# A minibinder against an SIS domain-containing protein

The binder covers a strand at the edge of the target's fold, the loop that follows it and the face of a neighbouring helix. The target is an SIS domain-containing protein from Eubacteriales, and this surface mixes methionines and aromatic rings with threonines, lysines and glutamates.

Target sequence: MKKTDNYLYNYRESGDNRKDILHEREDDDMQRIIIERLSVLEKDVLNSIKNDVQDERADMTISAVARRNFVSQALLVKLAKKMGFSGYRDLLFYLRQAQTEKEAKKNPQGSVAGSSRSLIRNYSSVLHEQFNDFFQESRGTVISVFGIENSELVAEFIVRRIMERENGFMAYKGCMMKKKDHKDKKGLMIVVSETGETETSVEMIKTAGRSGCHTIVFTANERSRAAAEADLPVIIEEKSWEFSDSNMFVPYAITAFILLFETRGETIKNEEV

Starting binder sequence: GVLEIKYDLADDNVIVLIYPEDDDYVFVVVVNLKNPKWKEKFVEVILPMMKDDPESIDEVIEFLEKLKKELS

Predicted structure:
């Protein structure tokens, strides 16, 4: 069973809900410390379970795992509790989730799509193709990139990266240049706004649209005015929002741009440049 | 020269639309007139695109100075 709702529901019902949530967010660091304190036997058994989880046909009942490893079921329960889980089934569920994430990263096709899905909540090959199409249609015109405050850093990066590639693009930060003739080519406005509710960002999208530009917005807020107004909303993942003193929007937006700009969607891959 | 300068207000920012006489383009620039370094930031943004027409840059700065007084 791999449905996210079921996973979250079961986790919340397993104990002190607030404590479990905070523990989960720090799990990697805490798990490394706890694993270092395990006995040699406990480490060997844990590694055996990790390997068994990779085999979908392996019998992962506590009795079968205990038999295969020549240990008691009580040892498996104790191991799980020592690692901070309520019991063996809770440990097993955790290891299966970690394996699923690991497999997604190893798949080369899933690597691009998997990396994009970890950064872009609304990622699809269609979104990626439309992003690439907007750049193709802006060849010989101007690409404008706008952001304020911290989003200005993202805009600066995007401009510099576009200009480094020298693919017939002209890019400017904080300034839109629109060709009046409305011919075969459209300008492109890229707006970066974490909340998607910054009045200046929303008005820049509207102004660019009225001027005949394609509009792309990078925002963390799918329900924002900016996301609704832009031709192509790119919704940036907010997972690091959970850290009180870390905001990952800037680095995630930069990385998302790199992935979209420097790789191609399905249809564009079949066309030579 | 500049044919026309339009603007919209959004929060503390002014969205400035600049229509040059001899250009097929419209320039749109965002300026925070409350920032004491607004002229330096404006020039930094617009100069790469209008470096061949410094008189138009000066004309827009003069317009924005007048606008700042009206908004204050």
């Amino acid at each position: 069973m791999k449905k996210t709702d079921n996973y979250l529901y079961n986790y919340r019902e397993s104990g002190d809900n607030r404590k479990d949530i905070l523990h989960e967010r720090e799990d990697d660091d805490m798990q490394r410390i706890i694993i270092e304190r395990l006995s040699v036997l406990e480490k060997d058994v844990l590694n055996s379970i990790k390997n068994d989880v990779q085999d979908e046909r392996a019998d992962m009942t506590i009795s079968a795992v205990a038999r295969r490893n020549f240990v008691s079921q009580a040892l498996l329960v104790k191991l799980a509790k020592k690692m901070g889980f309520s019991g063996y089934r809770d440990l097993l569920f955790y290891l299966r989730q970690a394996q699923t994430e690991k497999e997604a990263k190893k798949n080369p096709q899933g690597s691009v799509a998997g990396s994009s899905r970890s950064l872009i909540r609304n990622y699809s090959s269609v979104l990626h193709e439309q992003f690439n199409d907007f750049f193709q249609e802006s060849r010989g015109t101007v690409i404008s990139v706008f952001g304020i405050e911290n989003s200005e850093l993202v805009a600066e990066f995007i401009v510099r990266r576009i200009m480094e590639r020298e693919n017939g693009f002209m890019a400017y930060k904080g300034c839109m240049m629109k060709k009046k003739d409305h011919k075969d080519k459209k300008g492109l406005m890229i707006v970066v706004s974490e909340t998607g509710e910054t009045e200046t960002s929303v008005e820049m999208i509207k102004t660019a649209g009225r001027s005949g530009c394609h509009t792309i917005v990078f925002t963390a807020n799918e329900r924002s005015r900016a996301a609704a107004e832009a031709d192509l909303p790119v919704i940036i993942e907010e997972k690091s929002w959970e850290f009180s003193d870390s905001n990952m929007f800037v680095p995630y937006a930069i990385t998302a741009f790199i992935l979209l700009f420097e790789t191609r969607g399905e249809t564009i891959k079949n066309e030579e440049v | 020269g500049v044919l026309e300068i339009k603007y919209d207000l959004a929060d503390d920012n002014v969205i400035v639309l600049i229509y040059p006489e001899d250009d097929d383009y419209v320039f749109v620039v965002v300026v925070n007139l409350k920032n004491p370094k607004w002229k330096e930031k404006f020039v930094e943004v617009i100069l790469p695109m209008m470096k061949d027409d410094p008189e138009s840059i000066d004309e827009v700065i003069e317009f924005l100075e007048k606008l700042k007084k009206e908004l204050s």

All structures here are computed, and every rise, fall or lack of change in binding is likewise an estimate rather than a measurement.

The binder has 72 residues. Below, numbers in that range always refer to the binder, and higher numbers to the target. At the start, the binder's third strand pairs with the target's strand, with backbone hydrogen bonds from V26 to K178 and from V28 to M176. Its first two strands lie against the target helix around T200 and E203, while its first helix reaches Y172.

Each mutant is built on, and compared with, the working design, meaning the best design so far.

## The first turn and the paired strand

Q: What does D11H do in the loop between the binder's first two strands?

A: Predicted binding is reduced, so D11 stays. The aspartate hydrogen-bonds to the backbone of target E199, whereas the histidine mutant cannot be placed reliably on the target. Histidine is larger and lacks the negative charge, but it is unclear which difference matters.

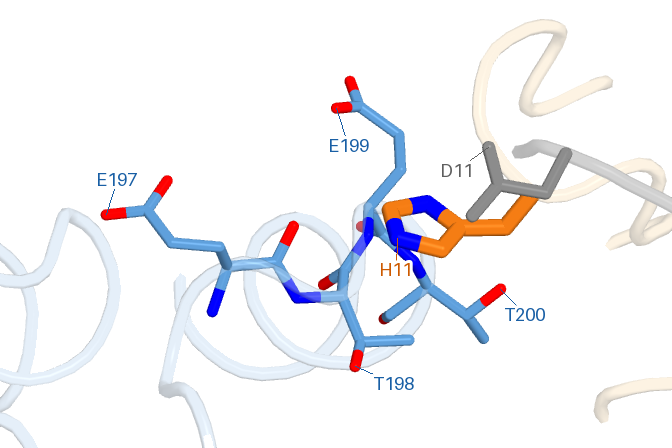
D11H laid onto the earlier design's pose near target E199 and T200, with the old side chain in gray, the new one in orange and target residues in blue. Each close-up shows one of several predicted models, with close polar atoms joined by dashes; the text goes by what most predictions agree on, which may be fewer bonds.

Q: How does the binder fare with D8E in the first strand, Y25I in the third and P48L in the first helix?

A: Together they reduce predicted binding and are set aside. In the working design, D8 sits near the like-charged target E203, Y25 lies against M177, K178 and K179, and P48 touches Y172. The mutant keeps the negative charge and removes both rings, but its position is too uncertain to show which replacement is costly.

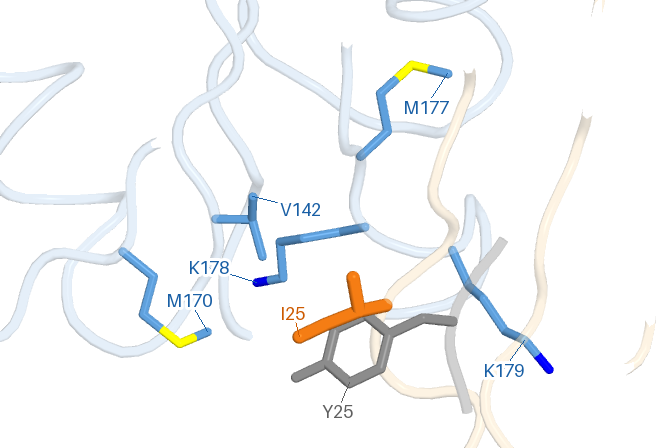
Y25I beside target V142, M177, K178 and K179.

Q: What follows from V29H in the third strand?

A: Predicted binding is reduced, and valine is retained. V29 rests against target C175, and no dependable arrangement emerges with histidine. A compact, nonpolar residue that favors strands plausibly suits this spot better than a polar ring.

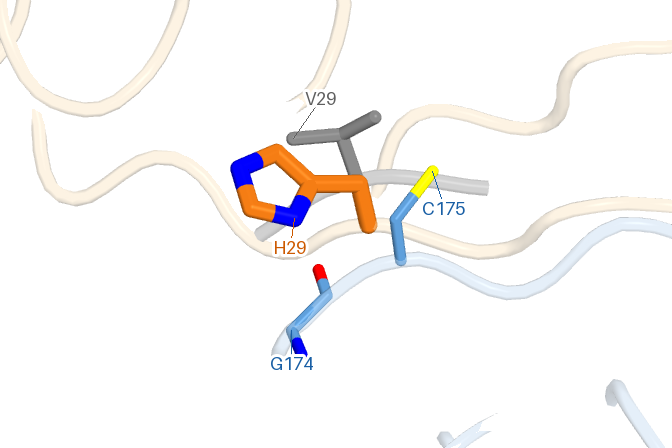
V29H laid onto the earlier design's pose, next to target G174 and C175.

Q: What happens when the loop replacements D11K and D24W accompany V29T?

A: This mutant has reduced predicted binding and is dropped. Beforehand, D11 bonds to the backbone of target E199, D24 pairs backbone to backbone with K180, and V29 touches C175. The new contacts cannot be read with confidence, so the reversed charge, the bulky ring and the added hydroxyl all remain possible causes.

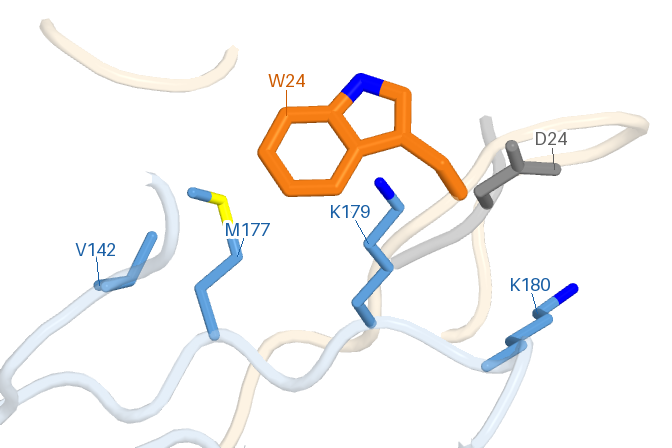
D24W laid onto the earlier design's pose, with target V142, M177, K179 and K180.

## The flanks and centre of the binder's sheet

Q: Does M49V, in the binder's first helix, make a difference?

A: Predicted binding is essentially unchanged, and the working design keeps M49. Methionine reaches target Y172, C175 and M177, while the shorter valine holds on to Y172 and M177. The contact with C175 therefore seems dispensable here.

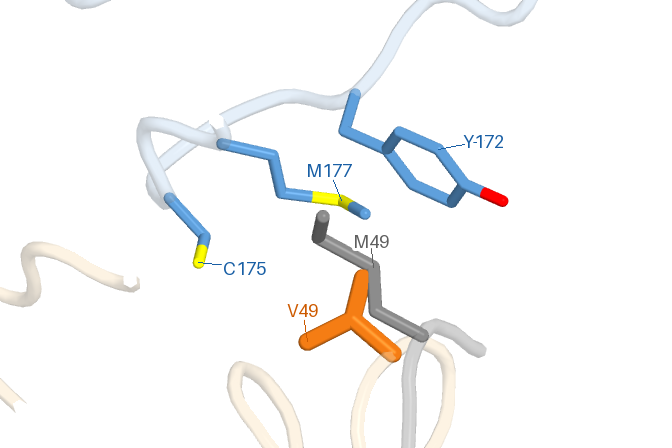
M49V among target Y172, C175 and M177.

Q: What comes of combining L3E in the first strand, D11K in the following loop and L17Y in the second strand?

A: Predicted binding is improved, and all three replacements enter the working design. L3 has no steady target contact, but E3 forms a salt bridge with target K179. K11 gives up the aspartate's bond to E199, and Y17 only grazes E203 and T207, where leucine rested against T207.

Elsewhere, binder P20 gains a backbone hydrogen bond to K179, V26 meets that same lysine, and V28 meets C175. A10 leaves target T200, and N13 loses its hydrogen bond to it. The third strand's partners suggest that it slides about one residue along the target. The salt bridge is an appealing explanation for the gain, but this mutant cannot separate the three replacements.

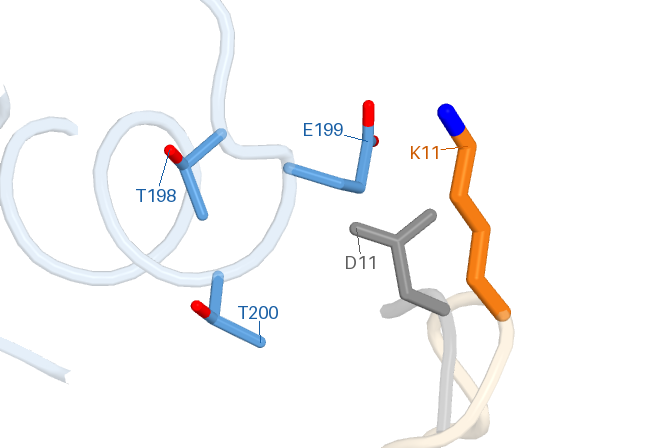
D11K near target T198, E199 and T200.

Q: How does the sheet respond to I15V in the second strand with Y25W and V30G in the third?

A: Predicted binding is greatly reduced, and none is kept. In the working design, I15 covers target T200 and E203, Y25 lies across V142, M176, M177 and K178, and V30 meets F146 and T200. The mutant has no trustworthy placement. Shrinking two side chains may leave gaps, glycine may loosen the strand, and tryptophan may crowd its site.

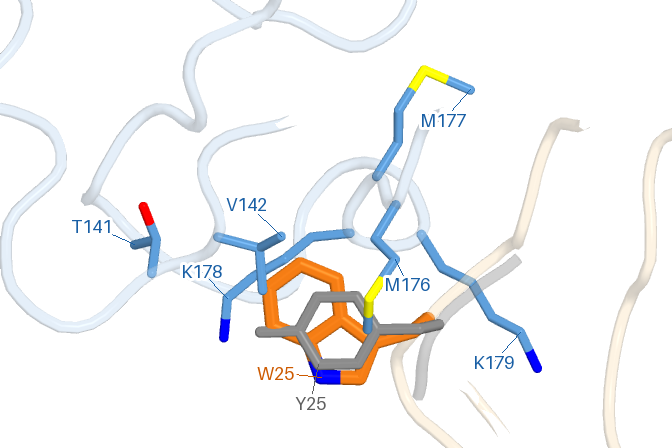
Y25W with target V142, M176, M177 and K178.

Q: What is the effect of F27Y, which adds a hydroxyl to a third-strand ring?

A: It improves predicted binding, so Y27 is carried forward. Both rings lie against target M176, and the contacts do not explain the gain.

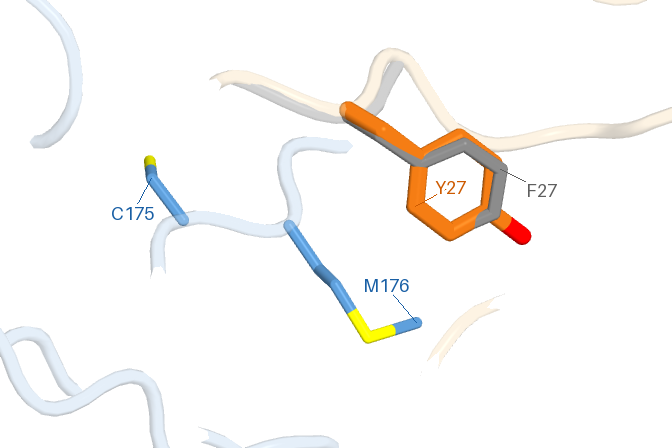
F27Y beside target C175 and M176.

## The loop before the third strand

Q: What does D23P do in this binder loop?

A: Predicted binding is sharply reduced, and D23 remains. Its backbone hydrogen-bonds to target K179, while the proline mutant finds no convincing position. Aspartate often suits tight turns, so replacing it may disturb the loop shape that leads into the paired strand.

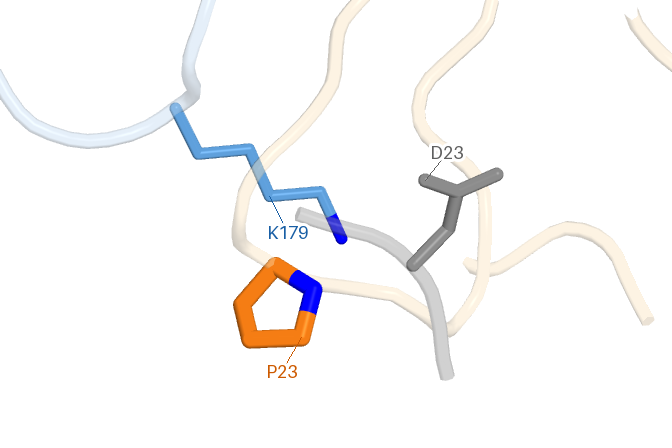
D23P laid onto the earlier design's pose near target K179.

Q: And what of D23W at the same position?

A: Tryptophan also brings a large reduction in predicted binding and is discarded. The model is too uncertain to say whether the backbone bond to target K179 survives. Similar results from such different side chains suggest that aspartate's small size, polarity or turn preference matters.

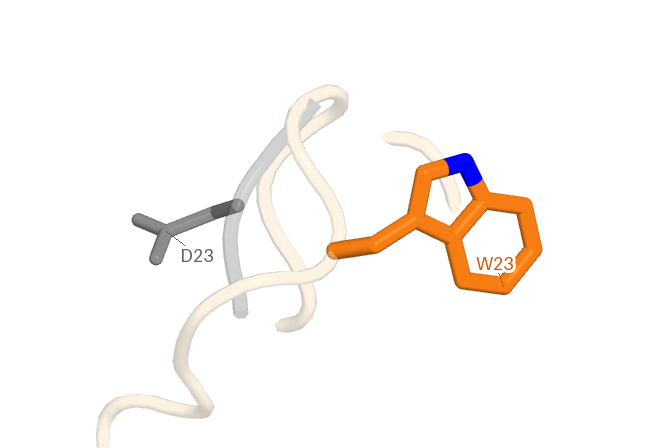
D23W, with no target residue close enough to be drawn.

## Side chains facing the target's helix and strand

Q: What happens when D8K reverses a charge on the first strand?

A: Predicted binding is improved, and K8 joins the working design. D8 places a negative charge close to target E203, whereas lysine lies along that glutamate and forms a salt bridge with it. Binder Y17 also gains a hydrogen bond to E203. Turning repulsion into attraction is the likely reason for the gain.

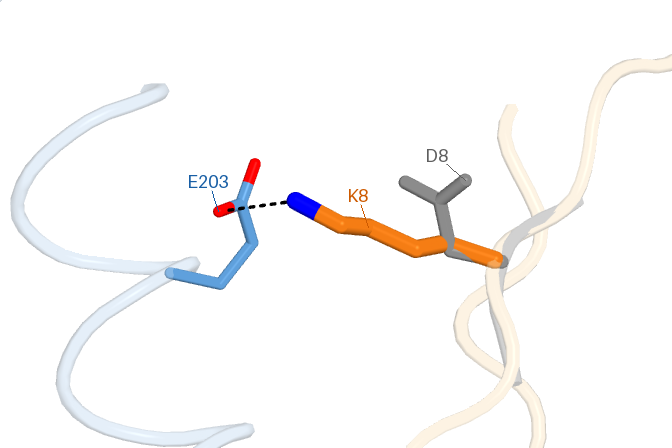
D8K next to target E203.

Q: How do Y17H, V28M and M49E, spread over two strands and the first helix, perform together?

A: They greatly reduce predicted binding and are not adopted. Before the change, Y17 bonds to target E203, V28 pairs with the backbone of C175 and nestles against C175 and M204, and M49 touches Y172 and M176. The mutant's contacts are unresolved. A shorter reach at 17, a longer chain at 28 or a charge in the nonpolar setting of 49 could each contribute.

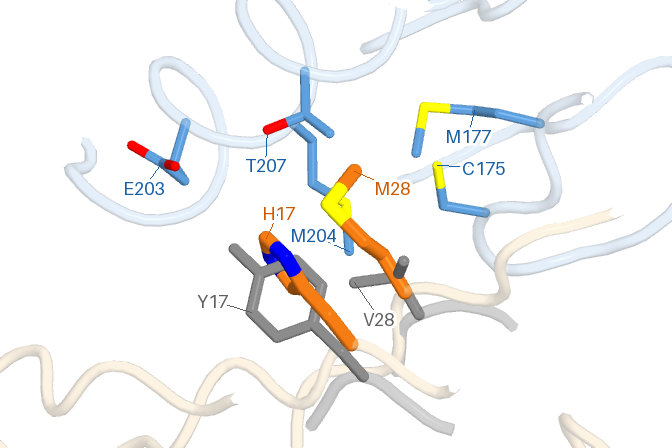
V28M and Y17H with target C175, M177, E203, M204 and T207.

Q: What results from Y25E at the start of the third strand?

A: Predicted binding is strongly reduced, so tyrosine stays. Glutamate forms a salt bridge with target K178 and still touches M176, but it loses the ring's contacts with V142 and M177. Broad packing appears to be worth more here than a charge pair.

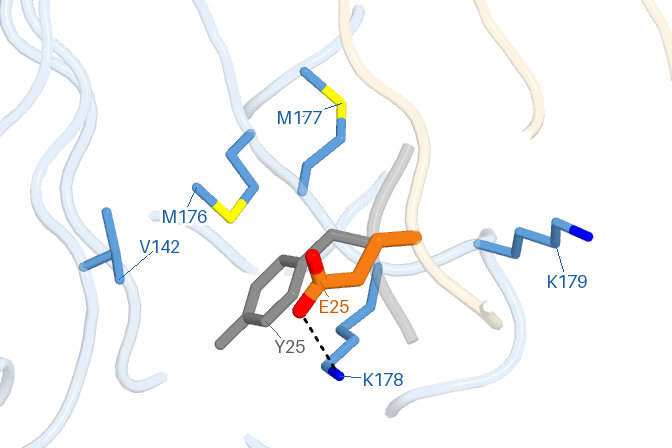
Y25E among target V142, M176, M177, K178 and K179.

Q: What does E3N, which removes a first-strand charge, do?

A: It leaves predicted binding about the same, and E3 is retained. The salt bridge to target K179 disappears, and asparagine makes no lasting contact in its place. That bridge apparently contributes little in this design, which cautions against crediting it for the earlier gain from L3E, D11K and L17Y.

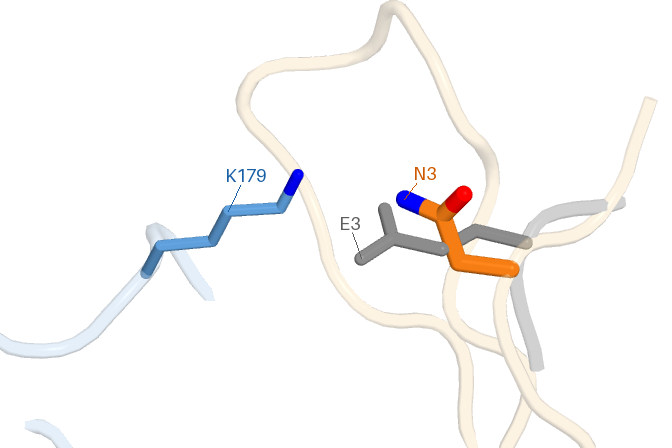
E3N near target K179.

Q: What is the outcome of A10T in the first strand, V28Y in the third and M49I in the first helix?

A: Predicted binding is reduced, and the working design stands. T10 keeps alanine's contact with target E199 and adds a hydrogen bond to T200. Y28 moves its backbone pairing from C175 to G174, bonds to S144, and extends its packing to G174, M176 and M189. I49 touches G174 in place of Y172 and M176.

The binder as a whole shifts, losing the bond from Y17 to target E203 and those from the P20 and D23 backbones to K179. The larger ring may drive this movement, though it is not tested alone. The new contacts seem not to repay what is lost.

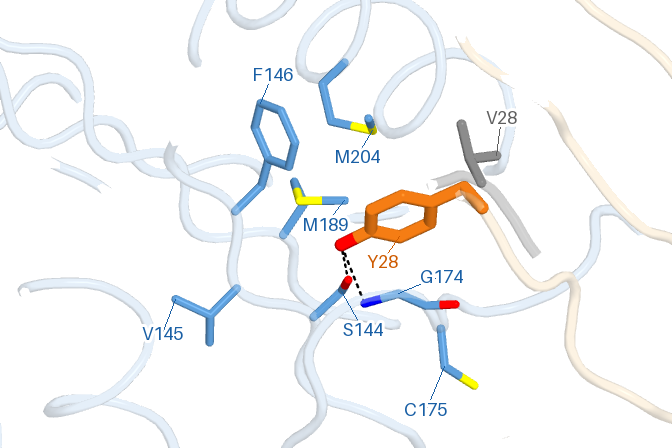
V28Y with target S144, F146, G174, C175, M189 and M204.

## The two ends of the binder's sheet

Q: How does N13I, early in the second strand, affect the design?

A: The result is a large reduction in predicted binding, and N13 is kept. Asparagine sits against target T200, which isoleucine hardly reaches. A salt bridge appears between binder E44 and target K173 but does not compensate. Asparagine may also support the adjacent turn, since the contact change alone seems small for such a loss.

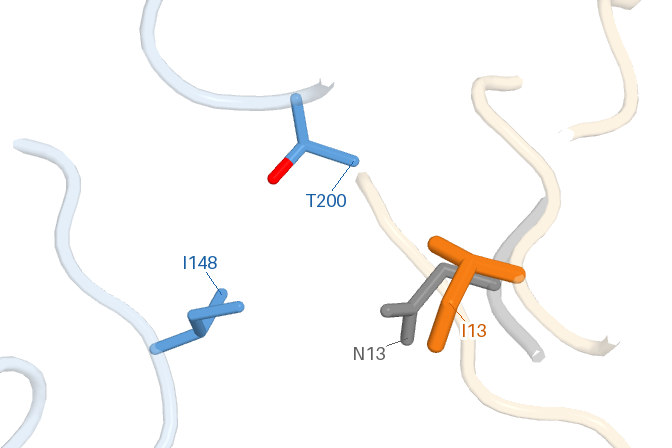
N13I beside target I148 and T200.

Q: What does D23L do in the loop before the third strand?

A: Predicted binding is reduced, though less severely than with proline or tryptophan, and D23 stays. Leucine preserves the backbone bond to target K179, and binder E44 gains a salt bridge with K173. These contacts do not account for the loss, which may reflect the loop's own preference for aspartate.

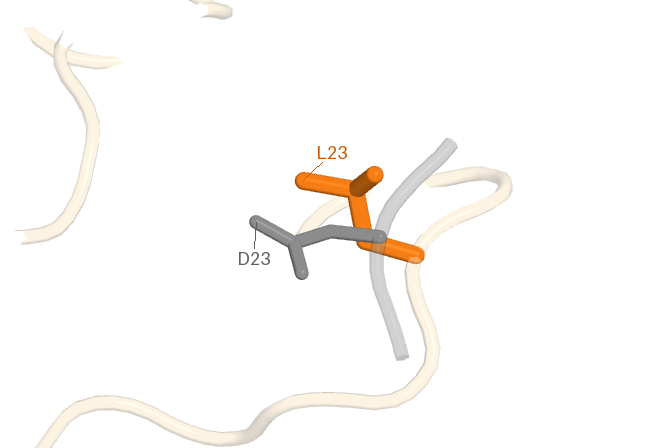
D23L, with no target residue near enough to appear.

## The whole interface

The best design in the series carries L3E, D8K, D11K, L17Y and F27Y. Its predicted binding is greatly improved over the start, and its interface is modelled with confidence.

Final binder sequence: GVEEIKYKLAKDNVIVYIYPEDDDYVYVVVVNLKNPKWKEKFVEVILPMMKDDPESIDEVIEFLEKLKKELS

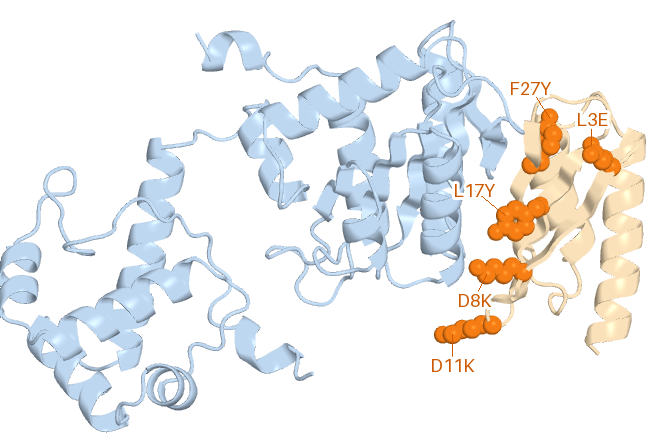
The final complex, with the target in pale blue, the binder in pale orange and side chains that differ from the start as orange spheres.

The predictions favor a binder that pairs its backbone with the target's strand and following loop: D24 with K179, V26 with M177 and V28 with C175. Along this stretch they favor tyrosine at 25, spread over target V142 and M176 to K178, and tyrosine over phenylalanine at 27. Compact valines remain the preferred choice at 28, 29 and 30, although 28 and 30 are varied only in combinations.

Against the target helix, the predictions favor a positive side chain at binder position 8, facing E203, and asparagine at 13, beside T200. I15 and Y17 complete this face, but their separate contributions are untested. Aspartate is preferred at 23, while position 3 tolerates asparagine and position 49 tolerates valine.

The predictions argue against a negative charge facing target E203, histidine at binder positions 11 or 29, and proline or large nonpolar residues at 23. They also disfavor trading the ring at 25 for a salt bridge, or adding contacts at the price of displacing the binder and its existing hydrogen bonds.